Side-chain edits in a nanobody against a bacterial HIT domain protein

The target, a bacterial HIT domain-containing protein: MTCIFCQILARELPGEILYEDEDLGVIRDVNPEAPVHLLIIPKRHFDSMNSLDEKTAQIAAKMFLAAKKMAEAHGIQSGYKVLINNGMGAGQQVRHLHMHLMGGWERRQGRR

The starting nanobody: EVQLVESGGGLVQAGGSLRLSCVASGINSSMAFVAWYRQPPGNERDWVATIGIRSTAYADSVKGRFTVSRDNAKNTLYLQMNSLEPEDTATYYCWDVFKDIWGQGTLVTVSS

Predicted structure:
Amino acid sequence: MTCIFCQILARELPGEILYEDEDLGVIRDVNPEAPVHLLIIPKRHFDSMNSLDEKTAQIAAKMFLAAKKMAEAHGIQSGYKVLINNGMGAGQQVRHLHMHLMGGWERRQGRR
Amino acid sequence: EVQLVESGGGLVQAGGSLRLSCVASGINSSMAFVAWYRQPPGNERDWVATIGIRSTAYADSVKGRFTVSRDNAKNTLYLQMNSLEPEDTATYYCWDVFKDIWGQGTLVTVSS
């Protein structure tokens, strides 16, 4: 089975890629649940957090730093959520580890 | 070392337009992921807009009036500001998000 996130990051499928480096990519969620809703995705395929081990777990630190920078670059640094749905029983729909970054609710309430 | 220099600020009447430039120079000066911020007099910096690889995002207060663009041949980013309002008065900064480099800013004053 071919992974849609791997294909998007490899430019084999269309996707709104905001940022990319050697380790990860950031795309916009196609079904946003917040005014800002981004997906932070390791380029290496891990099915979920269950696929991480001591040698690969450092990707999580890079994902958190990217989330912080993305929040600042979208003006939501005053309040945002990060969420990983780990496993189908928790609502993971694409079997490739990804972190949701969500925020911007206060932007919609008319703040400056 | 990379340097960012903004230009194009000035005095403009409400309803007018300005185009700001952010020019990058130095070794490894490409601007893959850049945000515009502004600092109104006596206030904190506010996010304005961001341009990434294949994506743009805008603060609600400027959406539809401001447009970011890139000219890779000149290593320059632009902020086109239309329908300016007195509330847009600020020093405008460009920020290379992942290099964490800020320009020195360019002042925009919008008179009523």

The site spanned two neighbouring parts of the target: a loop and strand from Glu16 to Glu20, with Arg28 alongside, and a helix from Ala66 to His74, with Gln77 and Arg107 in nearby loops. Nanobody positions are numbered sequentially, without an antibody numbering scheme. All structures and binding effects were computed, not measured, and may be mistaken.

In round 1, incorporating F33L was predicted to boost affinity. In CDR1, Phe33 had touched the target's Leu18, Tyr19, Met70 and Ala73. Leucine touched only Met70, but the binder's neighbouring Ala32 now met Tyr19. The smaller side chain may have let the loop settle closer. This variant became the current lead.

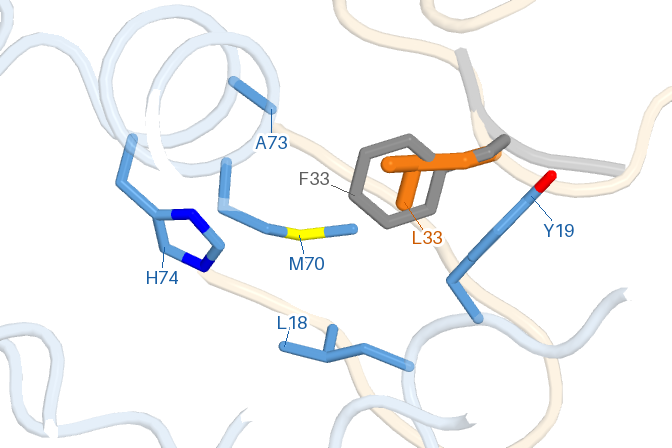
F33L near the target's Leu18, Tyr19, Met70 and Ala73, with the old side chain gray, the new one orange and target residues blue. The close-ups each come from a single predicted structure, whose polar contacts are dashed; the text counts only contacts that most of the models share.

In round 2, R54Q made the binder more potent than the current lead in the model. Arg54, in CDR2, had sat close to the target's like-charged Arg11. Glutamine kept the backbone pairing with the target's Ile17, added a hydrogen bond to that backbone and rested against the residue. Both these contacts and relief from repulsion probably helped. The edit was kept.

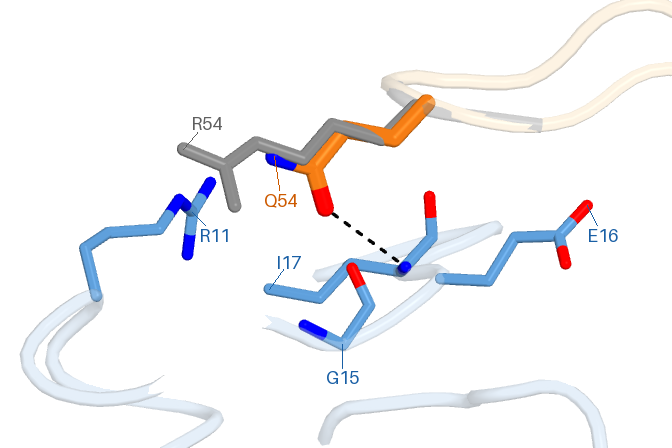
R54Q beside the target's Arg11, Glu16 and Ile17.

Round 3 combined I53T and Q54K, and the computed effect was highly unfavorable. Ile53 and Gln54 had held CDR2 along the target's Ile17 to Glu20, whereas the variant could not be placed reliably. Threonine offered less nonpolar surface and lysine restored a positive charge near the target's Arg11, but their effects could not be separated. Both were dropped.

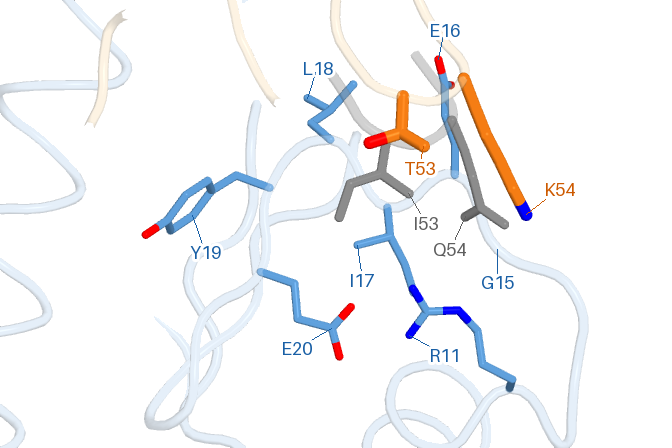
I53T and Q54K by the target's Arg11 and Ile17 to Glu20.

In round 4, I53Q was predicted to reduce affinity sharply. Isoleucine had lain against the target's Ile17, Tyr19 and Glu20 and paired its backbone with Leu18. Glutamine made no lasting contact, and the binder's Gln54 also lost its hydrogen bonds to Ile17. A nonpolar side chain at 53 seemed to secure this whole stretch, and isoleucine stayed.

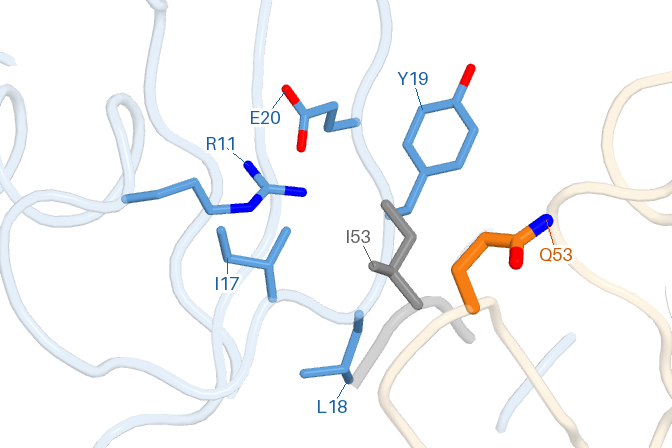
I53Q facing the target's Ile17, Leu18, Tyr19 and Glu20.

In round 5, A59L left the modelled potency about level with the current lead. Ala59, in CDR2, had no consistent contact, and leucine only grazed the target's Arg107, apparently too little to matter. It was not adopted.

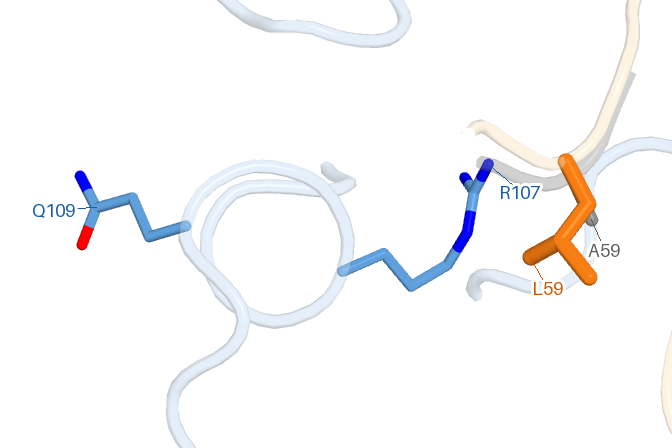
A59L near the target's Arg107 and Gln109.

Round 6 paired S55A with D100A, and the predicted effect was strongly unfavorable. In CDR2, Ser55 had hydrogen-bonded to the target's Glu16 and Arg28. Alanine still touched both and gained a backbone bond to Ile17, but lacked the hydroxyl. Position 100, in CDR3, only brushed the target's Lys69 either way, while the binder's Phe98 lost contact with Ala66. The missing hydroxyl was a plausible cause, though neither edit was tested alone. Neither was kept.

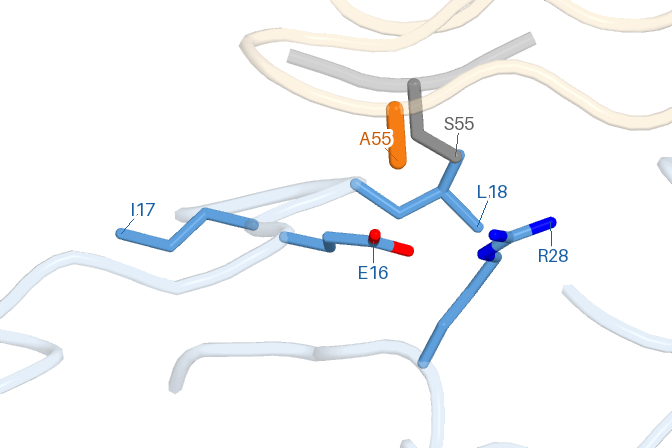
S55A beside the target's Glu16, Leu18 and Arg28.

In round 7, incorporating I53L and A57D was predicted to raise affinity. Leu53 kept isoleucine's contacts and also packed against the target's Leu18, which the binder's Leu33 no longer touched. Ala57, in CDR2, had hardly reached the target's Arg28 and His74. Aspartate formed a salt bridge with the first and a hydrogen bond with the second, while the binder's Ser55 gave up its bond to Arg28. Either edit could have contributed, and both entered the current lead.

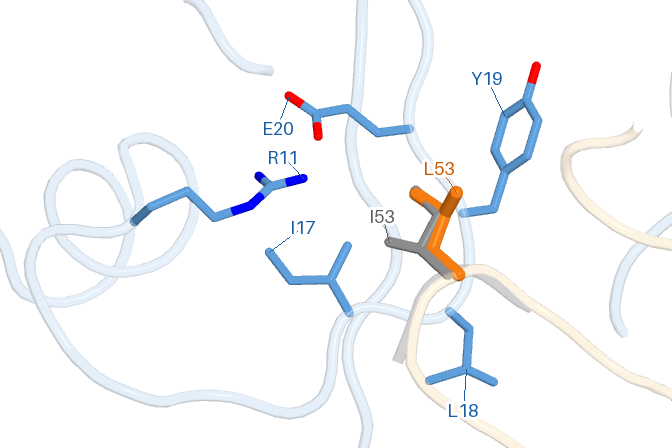
I53L against the target's Ile17, Leu18, Tyr19 and Glu20.

In round 8, N28D left the binder about as potent as the current lead, by prediction. Neither asparagine nor aspartate at this CDR1 position made sustained contact with the target, so the added charge had no evident partner. Asn28 stayed.

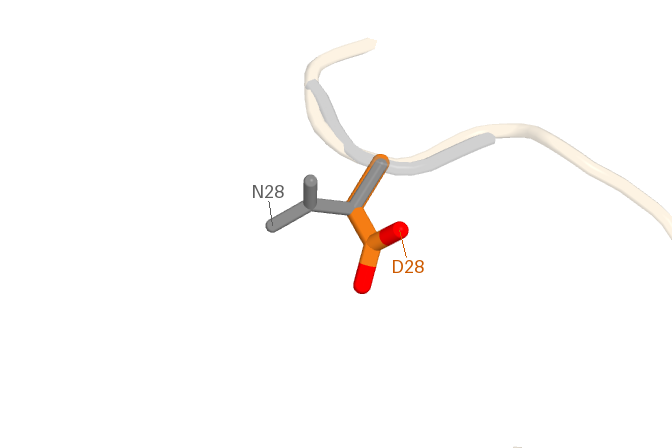
N28D, with no target residue close enough to be drawn.

Round 9 tried F98L, and the computed effect was very unfavorable. Phe98, in CDR3, had spanned the target's Tyr19 and the helix residues Ala66, Lys69 and Met70. Leucine reached only Tyr19. Other contacts shifted too, with the binder's Ala32 leaving Tyr19 and its Tyr37 trading a hydrogen bond to Gln77 for one to the Gly75 backbone. The broad ring seemed necessary to bridge strand and helix, and it was retained.

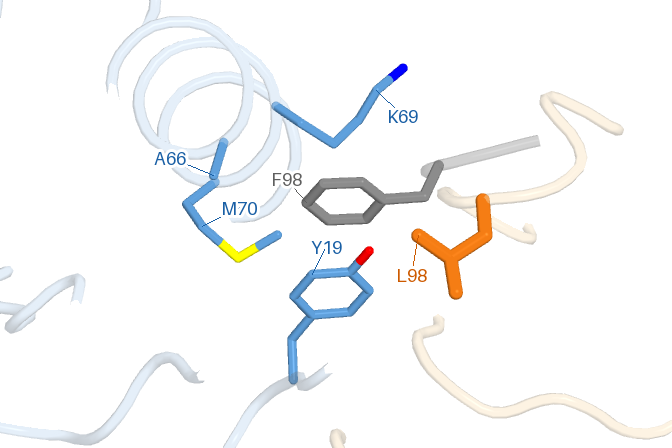
F98L among the target's Tyr19, Ala66, Lys69 and Met70.

In round 10, V97D was predicted to cut affinity severely. Val97, in CDR3, had rested on the target's Lys69 and Ala73, and with aspartate no dependable binding arrangement emerged. Despite the nearby lysine, burying a carboxylate against the helix was probably costly. The edit was set aside.

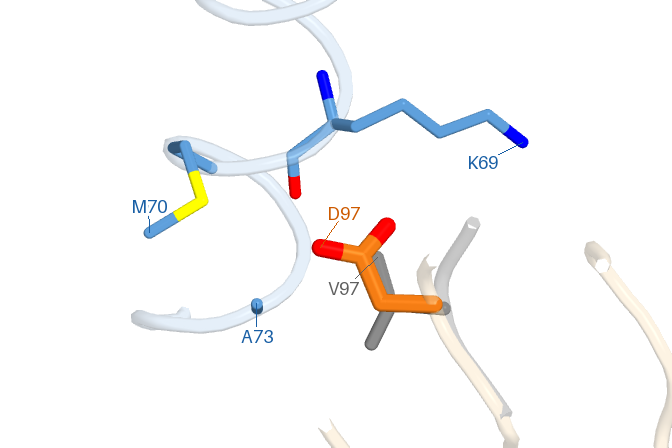
V97D laid onto the earlier design's pose, near the target's Lys69, Met70 and Ala73.

In round 11, D57V with F98M rendered the modelled binder far less potent than the current lead. Val57 lost the salt bridge to the target's Arg28 and the hydrogen bond to His74. Met98 kept the target's Tyr19 and Lys69 but missed Ala66 and Met70. New hydrogen bonds from the binder's Ser55 to Glu16 and Arg28 evidently did not compensate, and the pair was dropped.

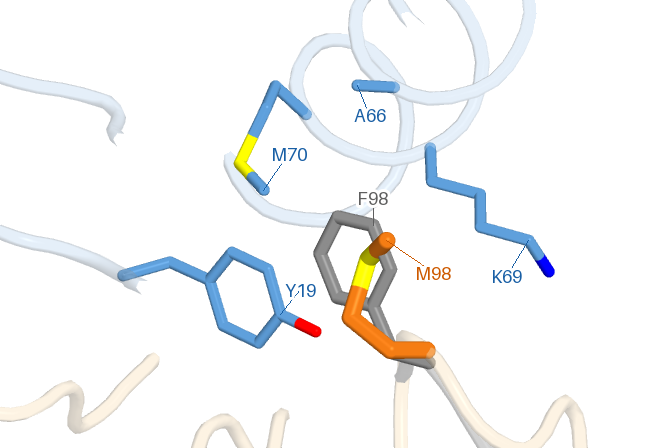
F98M near the target's Tyr19, Ala66, Lys69 and Met70.

Round 12 tested D100Y, with an unfavorable predicted effect. Asp100 had only skimmed the target's Lys69, whereas tyrosine lay against it and hydrogen-bonded to Lys68. These added contacts did not explain the decline, although a negative charge near two lysines may have been useful. Aspartate stayed.

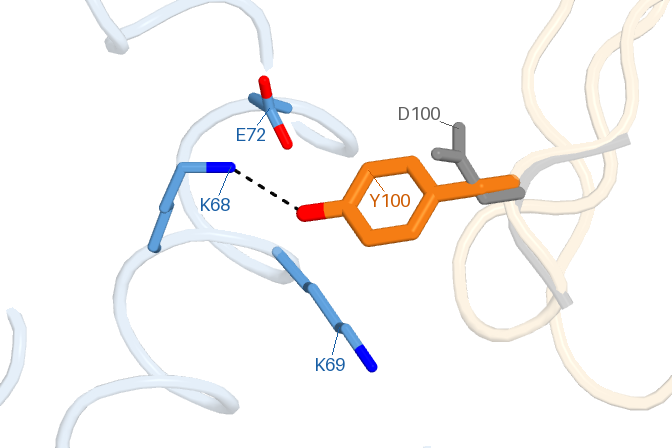
D100Y near the target's Lys68, Lys69 and Glu72.

In round 13, F98M alone was predicted to lower affinity. Methionine again held the target's Tyr19 and Lys69 without phenylalanine's contacts to Ala66 and Met70. It cost less than leucine, perhaps because it still reached the helix. The decline was also milder than in round 11, suggesting that D57V had added to that loss. Phe98 remained.

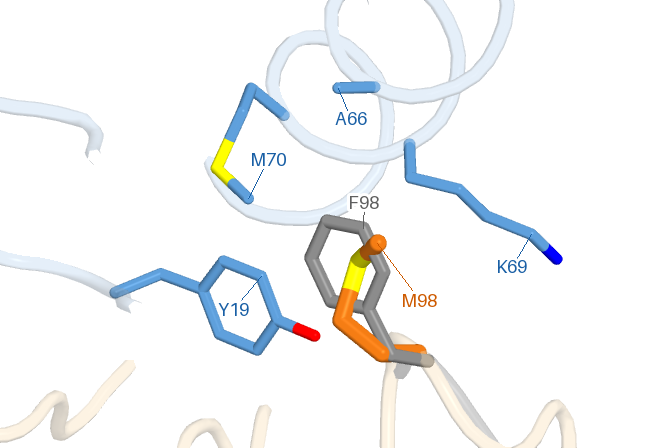
F98M facing the target's Tyr19, Ala66, Lys69 and Met70.

In round 14, W95H with V97Q left the binder much less potent than the current lead in the calculation. These CDR3 positions had covered the target's helix, Trp95 on Glu72 and Val97 on Lys69 and Ala73. The variant yielded no trustworthy complex. Both edits put polar groups into this contact, and neither could be blamed separately. Both were discarded.

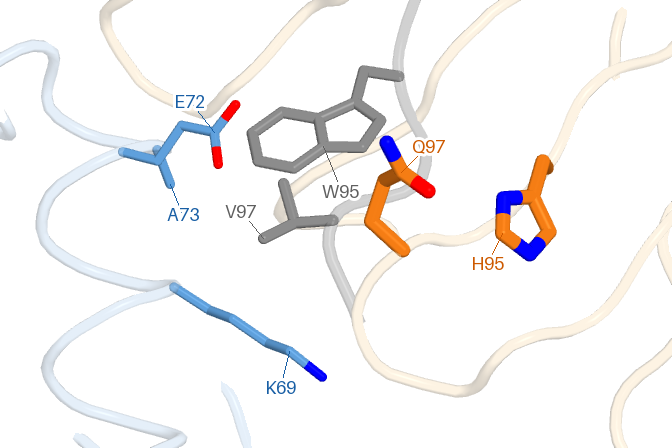
W95H and V97Q by the target's Lys69, Glu72 and Ala73.

Round 15 introduced D57R, and the computed effect was heavily unfavorable. Aspartate had engaged the target's Arg28 and His74, but with arginine the model found no convincing placement. A long positive side chain facing Arg28 probably brought both repulsion and crowding. Asp57 was kept.

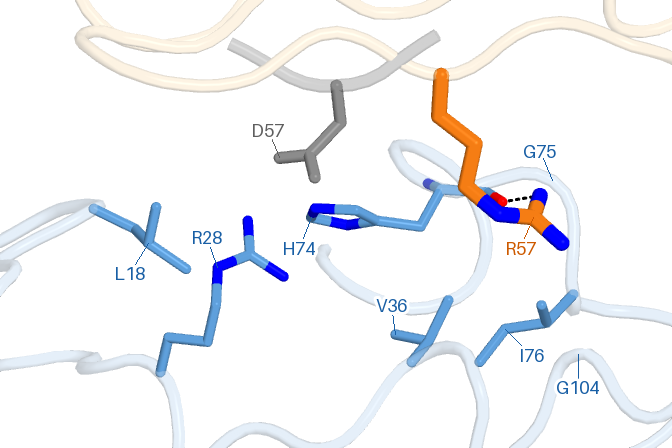
D57R near the target's Leu18, Arg28 and His74.

In round 16, incorporating D57S was predicted to reduce affinity greatly. Serine hydrogen-bonded to the target's Arg28 and His74, and the binder's Ser55 gained bonds to Glu16 and Arg28. Yet the salt bridge and the packing on His74 were gone, and neutral hydrogen bonds appeared to be a poor substitute. The edit was not taken up.

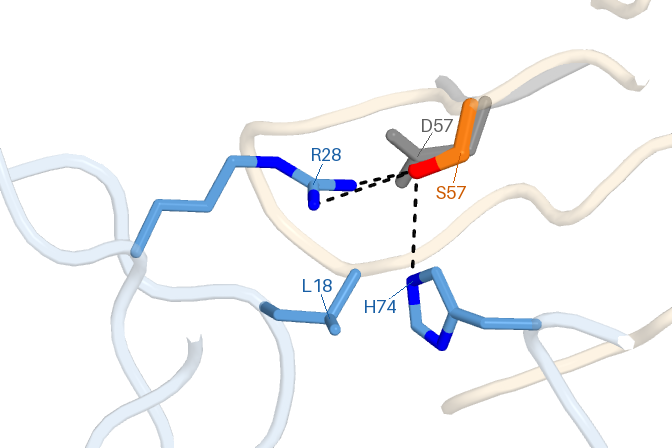
D57S beside the target's Leu18, Arg28 and His74.

In round 17, L53V gave a binder expected to be less potent than the current lead. Valine kept the backbone pairing and packing with the target's Leu18 but lost leucine's contacts with Ile17, Tyr19 and Glu20. Nonpolar character apparently had to come with enough length. Leu53 stayed.

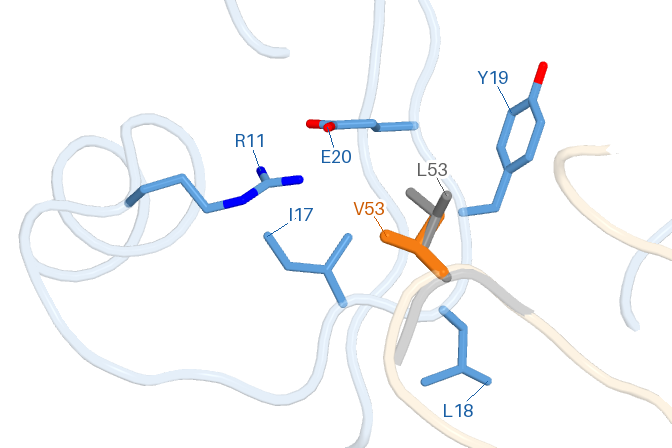
L53V along the target's Ile17, Leu18, Tyr19 and Glu20.

Round 18 tried D57N, and the predicted effect was markedly unfavorable. Asparagine, close to aspartate in shape, preserved the hydrogen bond and packing with the target's His74 but lost the salt bridge to Arg28. This was the clearest sign that the charge itself mattered. The current lead was unchanged.

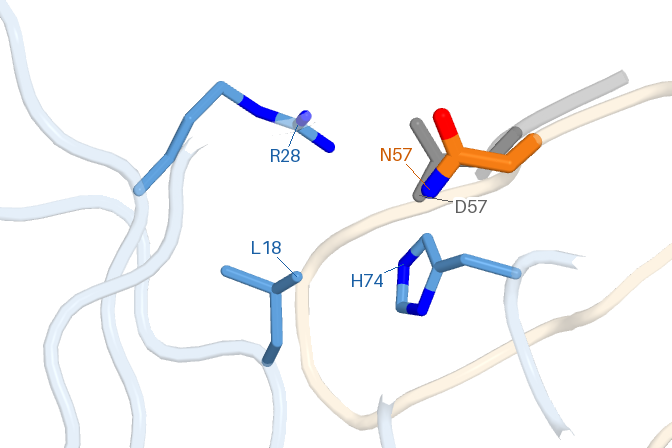
D57N near the target's Leu18, Arg28 and His74.

In round 19, L33Y was predicted to weaken binding. Leucine had touched only the target's Met70, while tyrosine also reached Leu18, Tyr19 and Ala73 and hydrogen-bonded to His74. However, the binder's Ala32 lost Tyr19, its Thr50 lost packing on Ala73, and its Asp57 lost the bond to His74. Like the original phenylalanine, the ring seemed to gain contacts at its neighbours' expense. It was not kept.

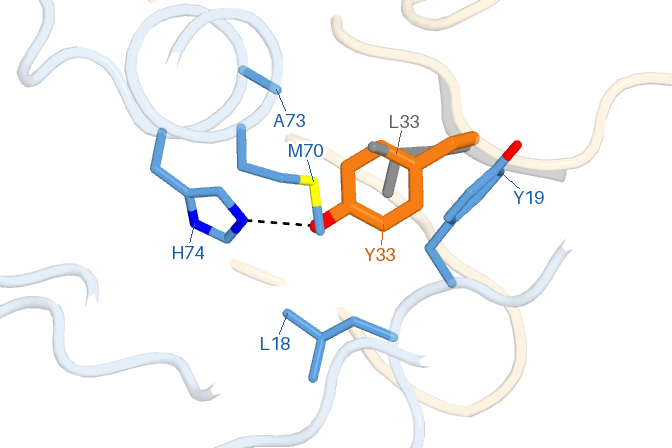
L33Y among the target's Leu18, Tyr19, Met70, Ala73 and His74.

The best design overall was the one from round 7, carrying F33L, I53L, R54Q and A57D. It was predicted to bind far better than the starting nanobody, with a confidently modelled interface.

Its sequence: EVQLVESGGGLVQAGGSLRLSCVASGINSSMALVAWYRQPPGNERDWVATIGLQSTDYADSVKGRFTVSRDNAKNTLYLQMNSLEPEDTATYYCWDVFKDIWGQGTLVTVSS

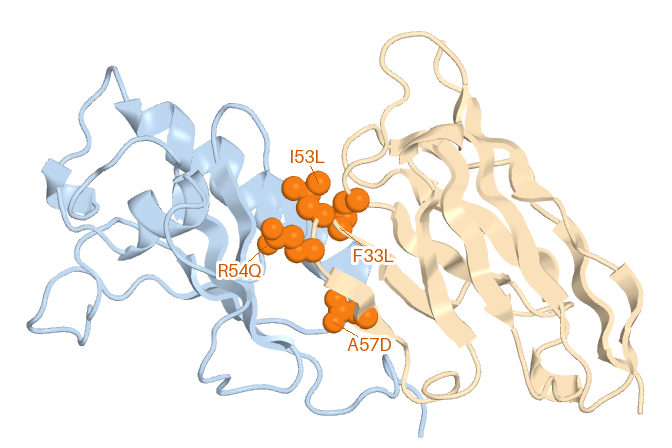
The final complex, with the target pale blue, the binder pale orange and the side chains that differ from the start as orange spheres.

The predictions favored a binder that held both the target's strand and its helix. In CDR2, that meant a long enough nonpolar side chain at 53, leucine or isoleucine, and a neutral glutamine at 54, with both positions pairing along the target's backbone at Ile17 and Leu18. Aspartate at 57 supplied the negative charge facing the target's Arg28 and also bonded to His74. In CDR3, the predictions favored phenylalanine at 98 to span the target's Tyr19 and helix, and nonpolar valine at 97. At 33 they preferred leucine, which seemed to leave room for its neighbours.

The binder's Tyr37, Trp47, Thr50 and Trp95 supported the contact around the end of the target's helix, and its Asp60 paired with Arg107, though none was edited alone. Ser55 and Asp100 looked worth keeping on weaker evidence, while the edits at 28 and 59 made little difference. The predictions argued against positive charge at 54 or 57, a neutral residue at 57, polar or short side chains at 53, a carboxylate at 97, loss of the ring at 98 and an aromatic ring at 33.